# Fitting a Minibinder to a RidA Family Protein

Our target is a RidA family protein from a Gammaproteobacteria bacterium.

Here is its sequence: MSGIFMLKGRGASRLLAAVALAVTAGPASGDPPASPERSYIEHRSPPGNPALPFNDAVRSGDMLYVAGHLGIDPKTGSVPSDPEAEARLLMGAVQRTLERAGFTMDDFVSVTVYCTDLGLYDTFNKIYAGYFHGPHPARAFIGVGELLRGARFEVQGVAQKTARH

And here is the starting binder, 72 residues long: NEMEEKLAKYLTKEQFSEMEEYVLEMIEEGEDEDDVLYQINEYIYEANGGDEDIVLAEDVEEAYEYFKKLAQ

Folding the sequences together gives this model.
Amino acid sequence: MSGIFMLKGRGASRLLAAVALAVTAGPASGDPPASPERSYIEHRSPPGNPALPFNDAVRSGDMLYVAGHLGIDPKTGSVPSDPEAEARLLMGAVQRTLERAGFTMDDFVSVTVYCTDLGLYDTFNKIYAGYFHGPHPARAFIGVGELLRGARFEVQGVAQKTARH
Amino acid sequence: NEMEEKLAKYLTKEQFSEMEEYVLEMIEEGEDEDDVLYQINEYIYEANGGDEDIVLAEDVEEAYEYFKKLAQ
């Protein structure tokens, strides 16, 4: 359920790949973004696989709404037995989703962590903290009964693109 | 080819070719190793009905290394 490809600007692009037309000799160059207000980071599925009823993230203007991600071992398709390994896979997948959208982890403003065992709080924080280099986002850390695939952690959030710096 | 024969327990010739084209495109686009591995695993899993079929991690890893080398 992690990792998407579609937001690399191809769709927006072509709607708006042509934005490279007028390189600057005077006319108004402040046109609105060529894409509509929203673009989608689709969940990547191999050819012939069924489409899933969600996107990995949705960009609306400068906001990115990041779907819940799980820490799946890509070689097995399963959650690893080690909770630290699971957390690293999970946060890595979230990071790649942001990067495909042109965002960074420091763009997060709000994060929700769902966890099946709150005793893992310190274990998760140890891994989680390493993915941020600026101020941390607002966060909730919530105990749940179970997650899909037998996962211990799931992360979703909202990011906002900053203009500069 | 040798990798096709190794994966013949999972994939028809046509399925292998479809997966190969897709995976090579991902690698050429610079997709992360974990994402490519996941797509190989998921393709094989779905091609085999999506149930209790066992995809060996070793076979997924070998396929990735083969396609990565092929893409160089």

The site is mostly loop. One target loop carries R44, P46, P47 and N49, another runs from I72 to S78, and a helix adds R96 and R100. The binder meets the prolines largely with tyrosines, and the positive charges with acidic side chains. All the structures and binding changes we follow are computed predictions, and none has been checked by measurement. Each round applies swaps to the best binder so far, the working design.

## Round 1

Carrying E31->D + Y43->F, the binder forms a far weaker predicted interaction than the starting design. Its loop residue E31 normally forms salt bridges with target R44 and R100, while Y43, on helix 3, rests against target P46 and P47. One swap shortens an acid and the other removes a hydroxyl, but the variant cannot be placed reliably, and we cannot divide the blame.

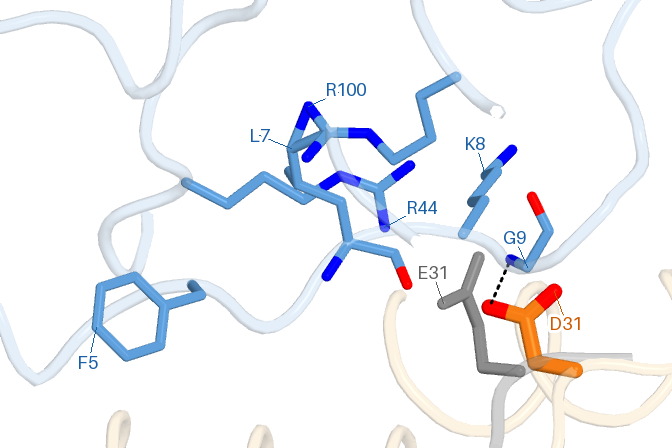
E31->D near target R44 and R100, with the old side chain gray, the new one orange and target residues blue. The close-ups each come from a single predicted structure, whose polar contacts are dashed; some don't hold up in repeat predictions, and the text doesn't count them.

## Round 2

If we edit the binder by E61->R, we expect it to bind much less strongly. E61, on helix 4, forms a salt bridge with target K75. Arginine would turn that attraction into repulsion, which may be why no convincing binding arrangement emerges.

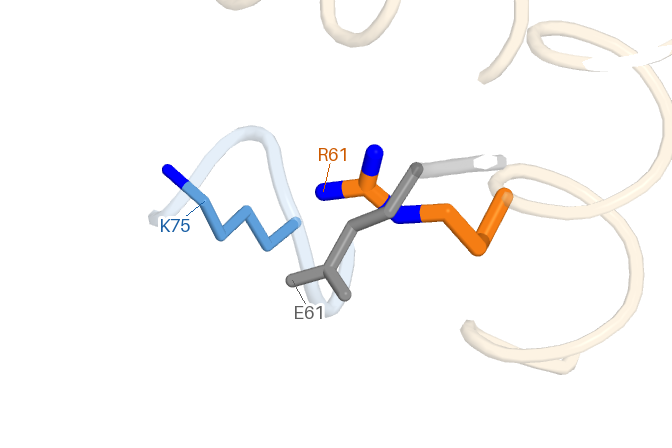
E61->R beside target K75.

## Round 3

Bearing Y43->D + E46->Q, the binder is predicted to bind less strongly. These helix 3 residues originally touch the target's proline loop, Y43 at P46 and P47, E46 at N49. The variant's placement is uncertain, though a small, charged aspartate seems a poor substitute for a ring lying against prolines.

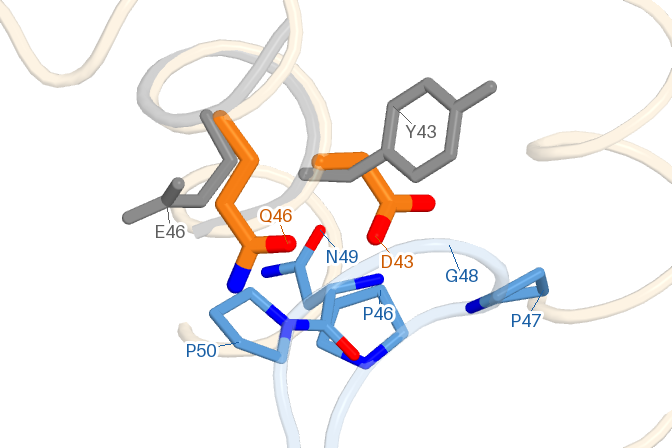
Y43->D + E46->Q laid onto the earlier pose, near target P46, P47 and N49.

## Round 4

With E46->G, the modelled interaction is stronger, and this becomes our working design. The glutamate leaned on target N49; glycine only grazes N49 and F5, and the binder shifts position. Perhaps removing the side chain lets helix 3 settle more comfortably.

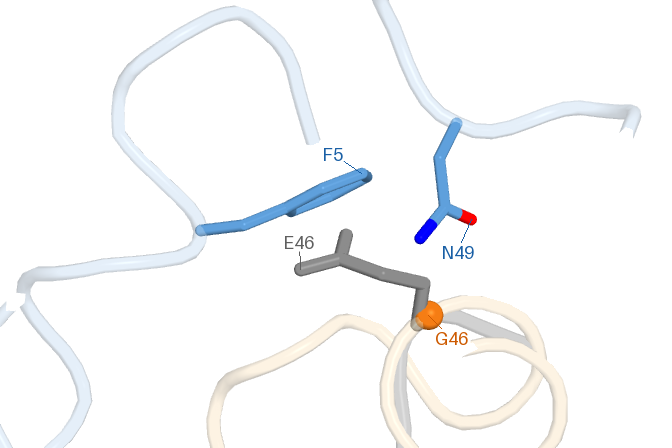
E46->G near target F5 and N49, with the old binder laid onto the new pose.

## Round 5

Edit this design by E20->Q + L37->F + Q39->L, and it is expected to bind far less strongly. E20 has no lasting target contact, but on helix 3, L37 sits against target P74 and K75, and Q39 hydrogen-bonds to the backbone of target R44. Leucine's side chain cannot make that bond, and phenylalanine might crowd the loop. Without a dependable pose, both explanations remain guesses.

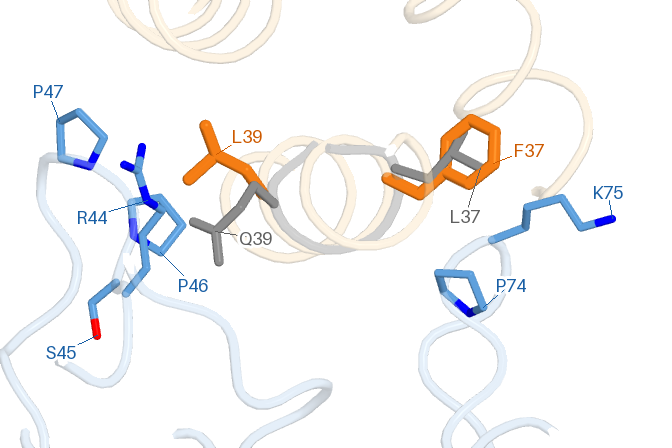
L37->F + Q39->L laid onto the earlier pose, near target R44, P46, P74 and K75.

## Round 6

Bearing E42->L + E52->K + E62->A, the binder is predicted to bind more strongly, so all three carry forward. On helix 3, L42 keeps the contact with target P46 and the backbone hydrogen bond to target N49. Loop position 52 loses a faint touch on target K8, and position 62 stays out of contact. The binder shifts, and its Y38 gains a hydrogen bond to target R149. Leucine plausibly suits a nonpolar proline better than glutamate does, but no swap is isolated here.

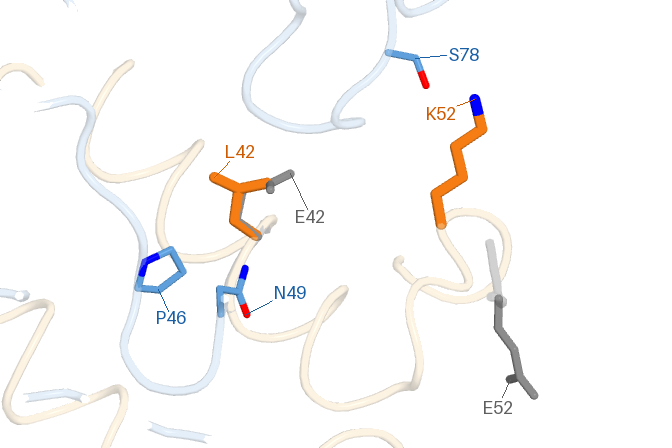
E42->L + E52->K near target P46, N49 and S78, with the old binder laid onto the new pose.

## Round 7

Carrying Q39->I, the binder forms a weaker computed interaction than the working design. Isoleucine touches target R44 and S45 but gives up the hydrogen bond to the R44 backbone. Binder E18, Y22 and Y38 also lose contact with target P47, P46 and I72, respectively, although L42 picks up S45. The glutamine's amide seems to help align the wider interface.

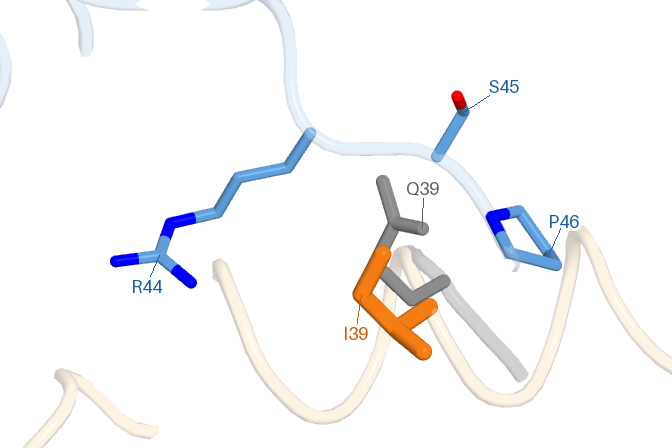
Q39->I beside target R44, S45 and P46.

## Round 8

If we make E21->D + D34->N, the binder should, by prediction, bind about as strongly, and we keep neither swap. Position 21 on helix 2 stays out of contact, while N34 on helix 3 rests against target P74 as the aspartate did. That contact apparently needs no charge.

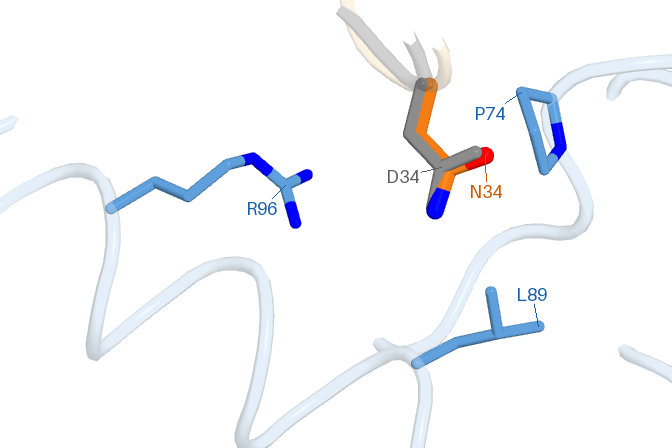
D34->N with target P74, L89 and R96.

## Round 9

Bearing D35->E + A47->W, the binder has much weaker predicted binding. D35, on helix 3, forms a salt bridge with target R96; glutamate loses it and merely brushes target R44. The bond from binder Y38 to target R149 goes too. Position 47 makes no stable contact either way, so the lost bridge is the likelier cause, though the bulky tryptophan could act indirectly.

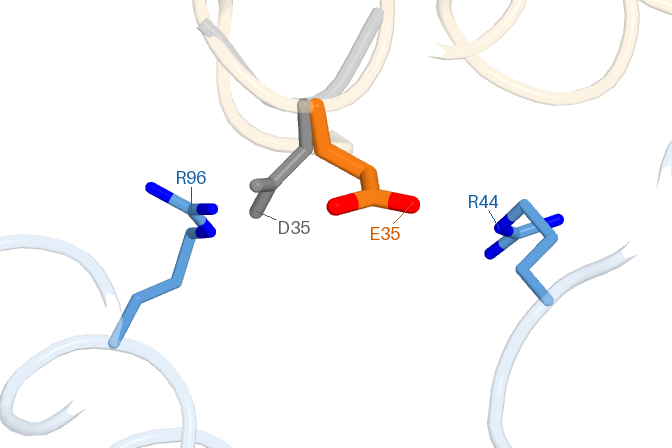
D35->E with target R44 and R96.

## Round 10

With E31->L, the modelled interaction roughly matches that of the working design, which stays as it is. The salt bridge to target R44 becomes a nonpolar contact with the same residue. Arginine has a hydrocarbon stem as well as a charged tip, so one kind of contact may compensate for the other.

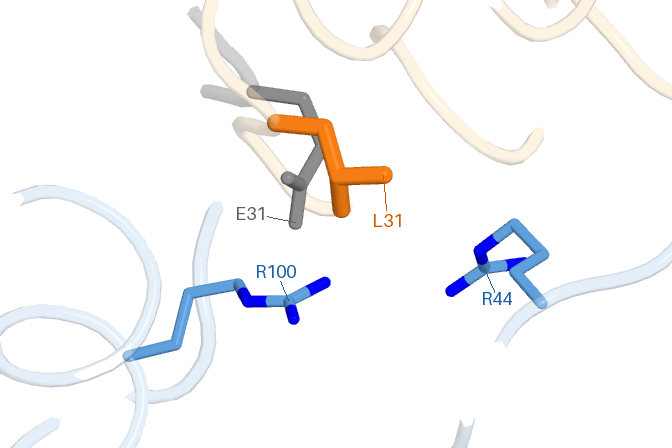
E31->L near target R44 and R100.

## Round 11

Edited by D32->S + Y43->N + E61->K, the binder is expected to bind far less strongly. The swaps remove a loop acid paired with target R96, take the ring away from target P46 and P47, and put a positive charge opposite target K75. Any of these could hurt, and there is no trustworthy pose to help us choose.

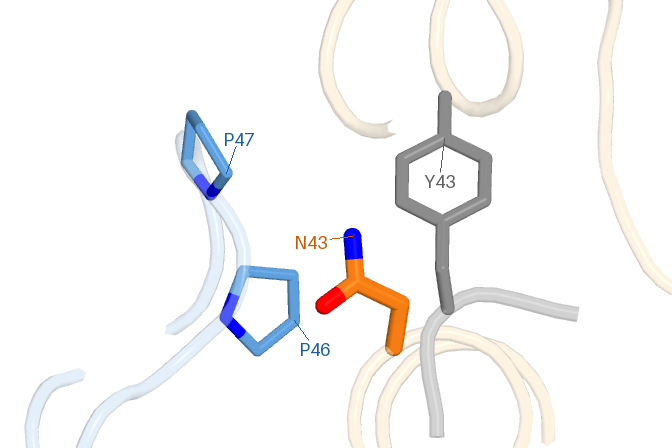
Y43->N beside target P46 and P47.

## Round 12

Bearing Y22->H + Y38->W, the binder is predicted to bind much more weakly. Y22, on helix 2, spans target R44, P46 and P47, whereas histidine holds none of them. W38 keeps target I72 and P74 and adds G77, but lacks the bond to R149. The binder shifts: its L42 gains contacts, while E18, M26 and E29 lose theirs. This looks like helix 2 coming loose, though either swap could drive it.

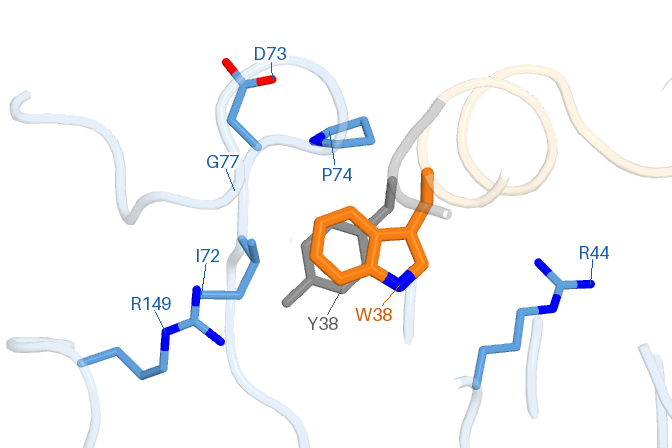
Y38->W among target I72, P74, G77 and R149.

## Round 13

Carrying E25->L + D35->Q + E61->Q, the binder forms a far weaker predicted interaction. Position 25 is out of contact before and after. Q35 lets go of target R96, Q61 touches target K75 without a salt bridge, and binder Y38 loses its bond to target R149. Neutral amides seem unable to stand in for this pair of acids.

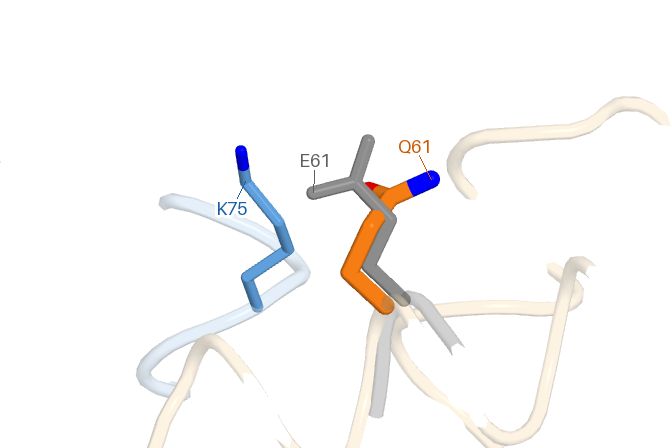
E61->Q beside target K75.

## Round 14

If we introduce E29->R + K52->R, we expect about the same binding, and neither swap is kept. On helix 2, position 29 trades a salt bridge with target R44 for a close approach of like charges. R52 gains a hydrogen bond to the backbone of target G77 but sits near the target's positive R149. Gains and losses may cancel, or all may be small.

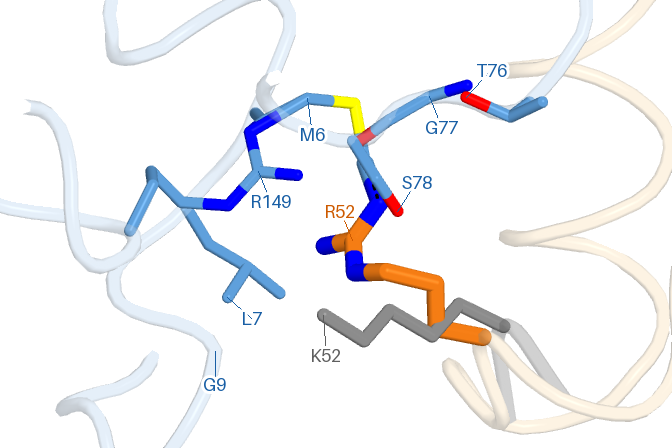
K52->R near target G77, S78 and R149, with the old binder laid onto the new pose.

## Round 15

Bearing M26->L + N41->F, the binder is predicted to bind more strongly, and both swaps join the working design. L26, on helix 2, lies against target R44 as methionine did. On helix 3, position 41 exchanges a hydrogen bond to the backbone of target K75 for a ring lying over T76 and G77. Binder K52 now hydrogen-bonds to target S78, and binder V60 reaches K75. Glycine leaves its backbone exposed, which may suit a flat ring, although L26 could also contribute.

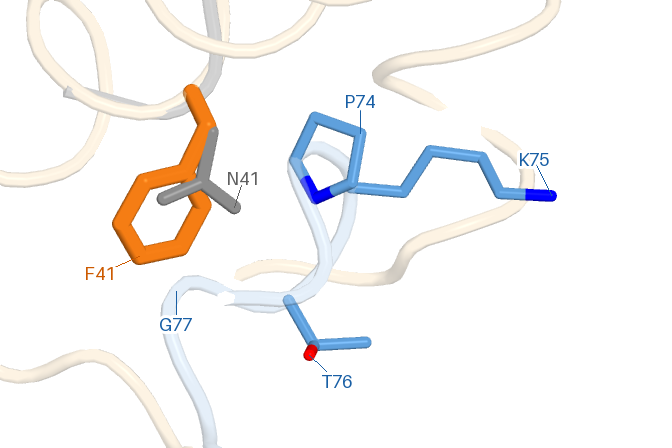
N41->F against target P74, K75, T76 and G77.

## Round 16

With Q39->N + F41->N + K52->P, the computed interaction is far weaker than the working design's. N39 only skims the target loop, presumably too short to bond with the R44 backbone. N41 recovers its bond to target K75 but leaves T76 and G77, and P52 loses target S78. Several losses probably add up.

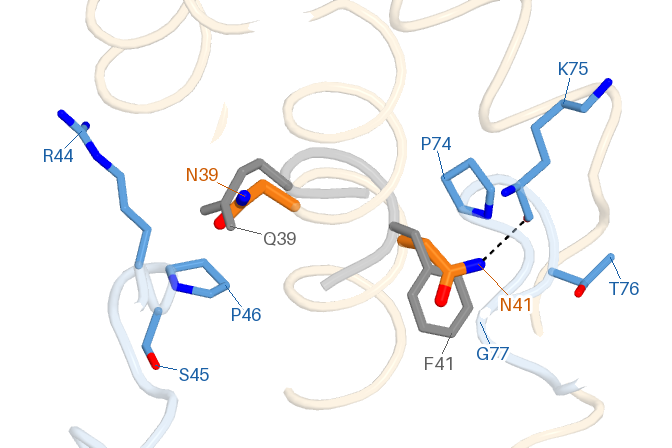
Q39->N + F41->N with target R44 to P46 and P74 to G77.

## Round 17

Edit the binder by L26->D + E31->R + V60->Y, and its expected binding falls sharply. L26 and E31 both engage target R44, while V60, on helix 4, touches target K75. The variant has no well-defined placement, so we can only suspect lost nonpolar contact, repulsion between arginines or crowding by tyrosine.

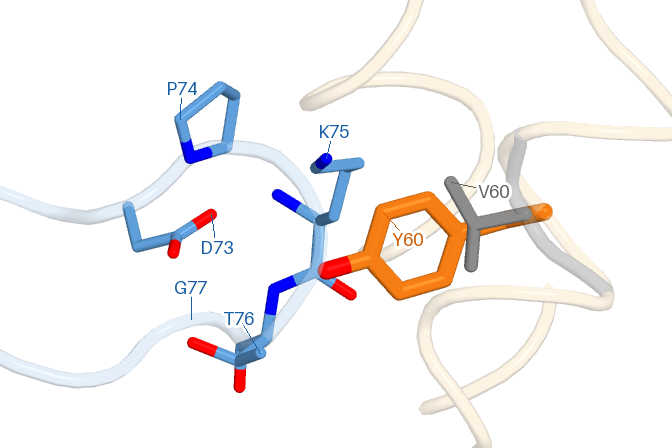
V60->Y laid onto the earlier pose, beside target D73 to G77.

## Round 18

Bearing K52->Y, the binder is predicted to bind less strongly. The lysine's hydrogen bond to target S78 gives way to a glancing touch on T76, and binder V60 slips off target K75. A flexible polar side chain may reach this loop more easily than a rigid ring.

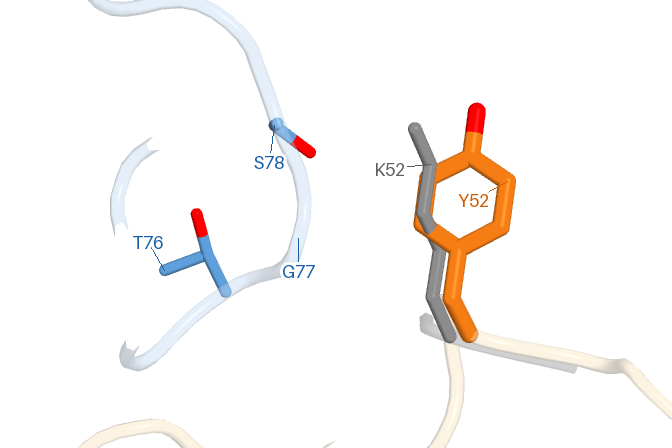
K52->Y near target T76, G77 and S78.

## Round 19

Carrying Y38->I, the binder forms a modelled interaction about equal to the working design's, so the tyrosine stays. Isoleucine keeps target P74 and loses I72, and by this stage Y38 no longer bonds to target R149. Nonpolar cover for P74 may be most of what this helix 3 position supplies.

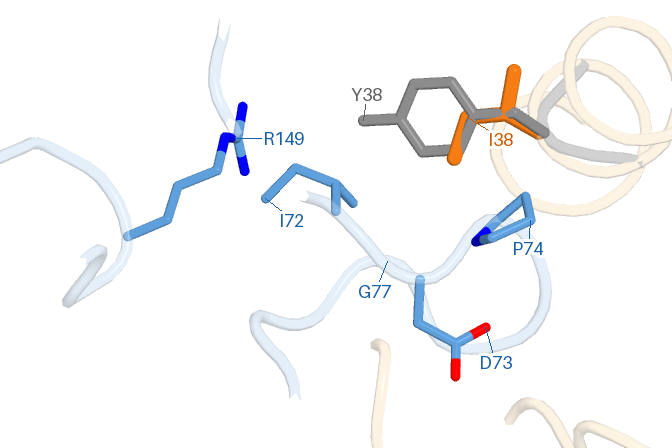
Y38->I with target I72, P74 and R149.

## What this target wants

The best design overall comes from round 15. It carries M26->L + N41->F + E42->L + E46->G + E52->K + E62->A and is predicted to bind far more strongly than the start.

Its sequence is: NEMEEKLAKYLTKEQFSEMEEYVLELIEEGEDEDDVLYQIFLYIYGANGGDKDIVLAEDVEAAYEYFKKLAQ

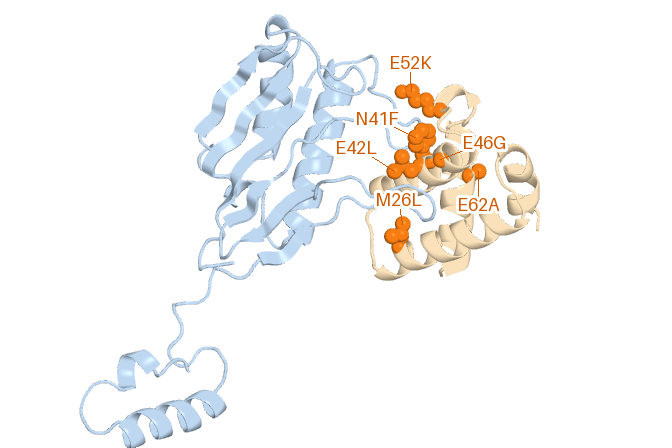
The final complex, with the target pale blue, the binder pale orange and side chains that differ from the start as orange spheres.

The predictions favor acids facing the target's positive charges: binder D32 and D35 at R96, and E61 at K75. The evidence is clearest for E61, where charge reversal alone is very costly. Around target R44 there is more freedom, since binder position 31 accepts leucine, but the R44 backbone appears to want a glutamine at binder position 39.

They also favor nonpolar cover for the target's loops. Binder Y22, L42 and Y43 lie over the P46 and P47 stretch, L37 and a hydrophobic residue at 38 meet P74, and F41 covers T76 and G77. Several of these were changed only in combination, so their individual worth is uncertain. Glycine fares better than glutamate at binder position 46, and lysine better than tyrosine at 52.

Finally, the predictions argue against placing a positive charge opposite target K75 or giving up the hydrogen bond from binder Q39. More tentatively, they argue against disturbing binder D35, or replacing Y22 and Y43 with smaller polar side chains.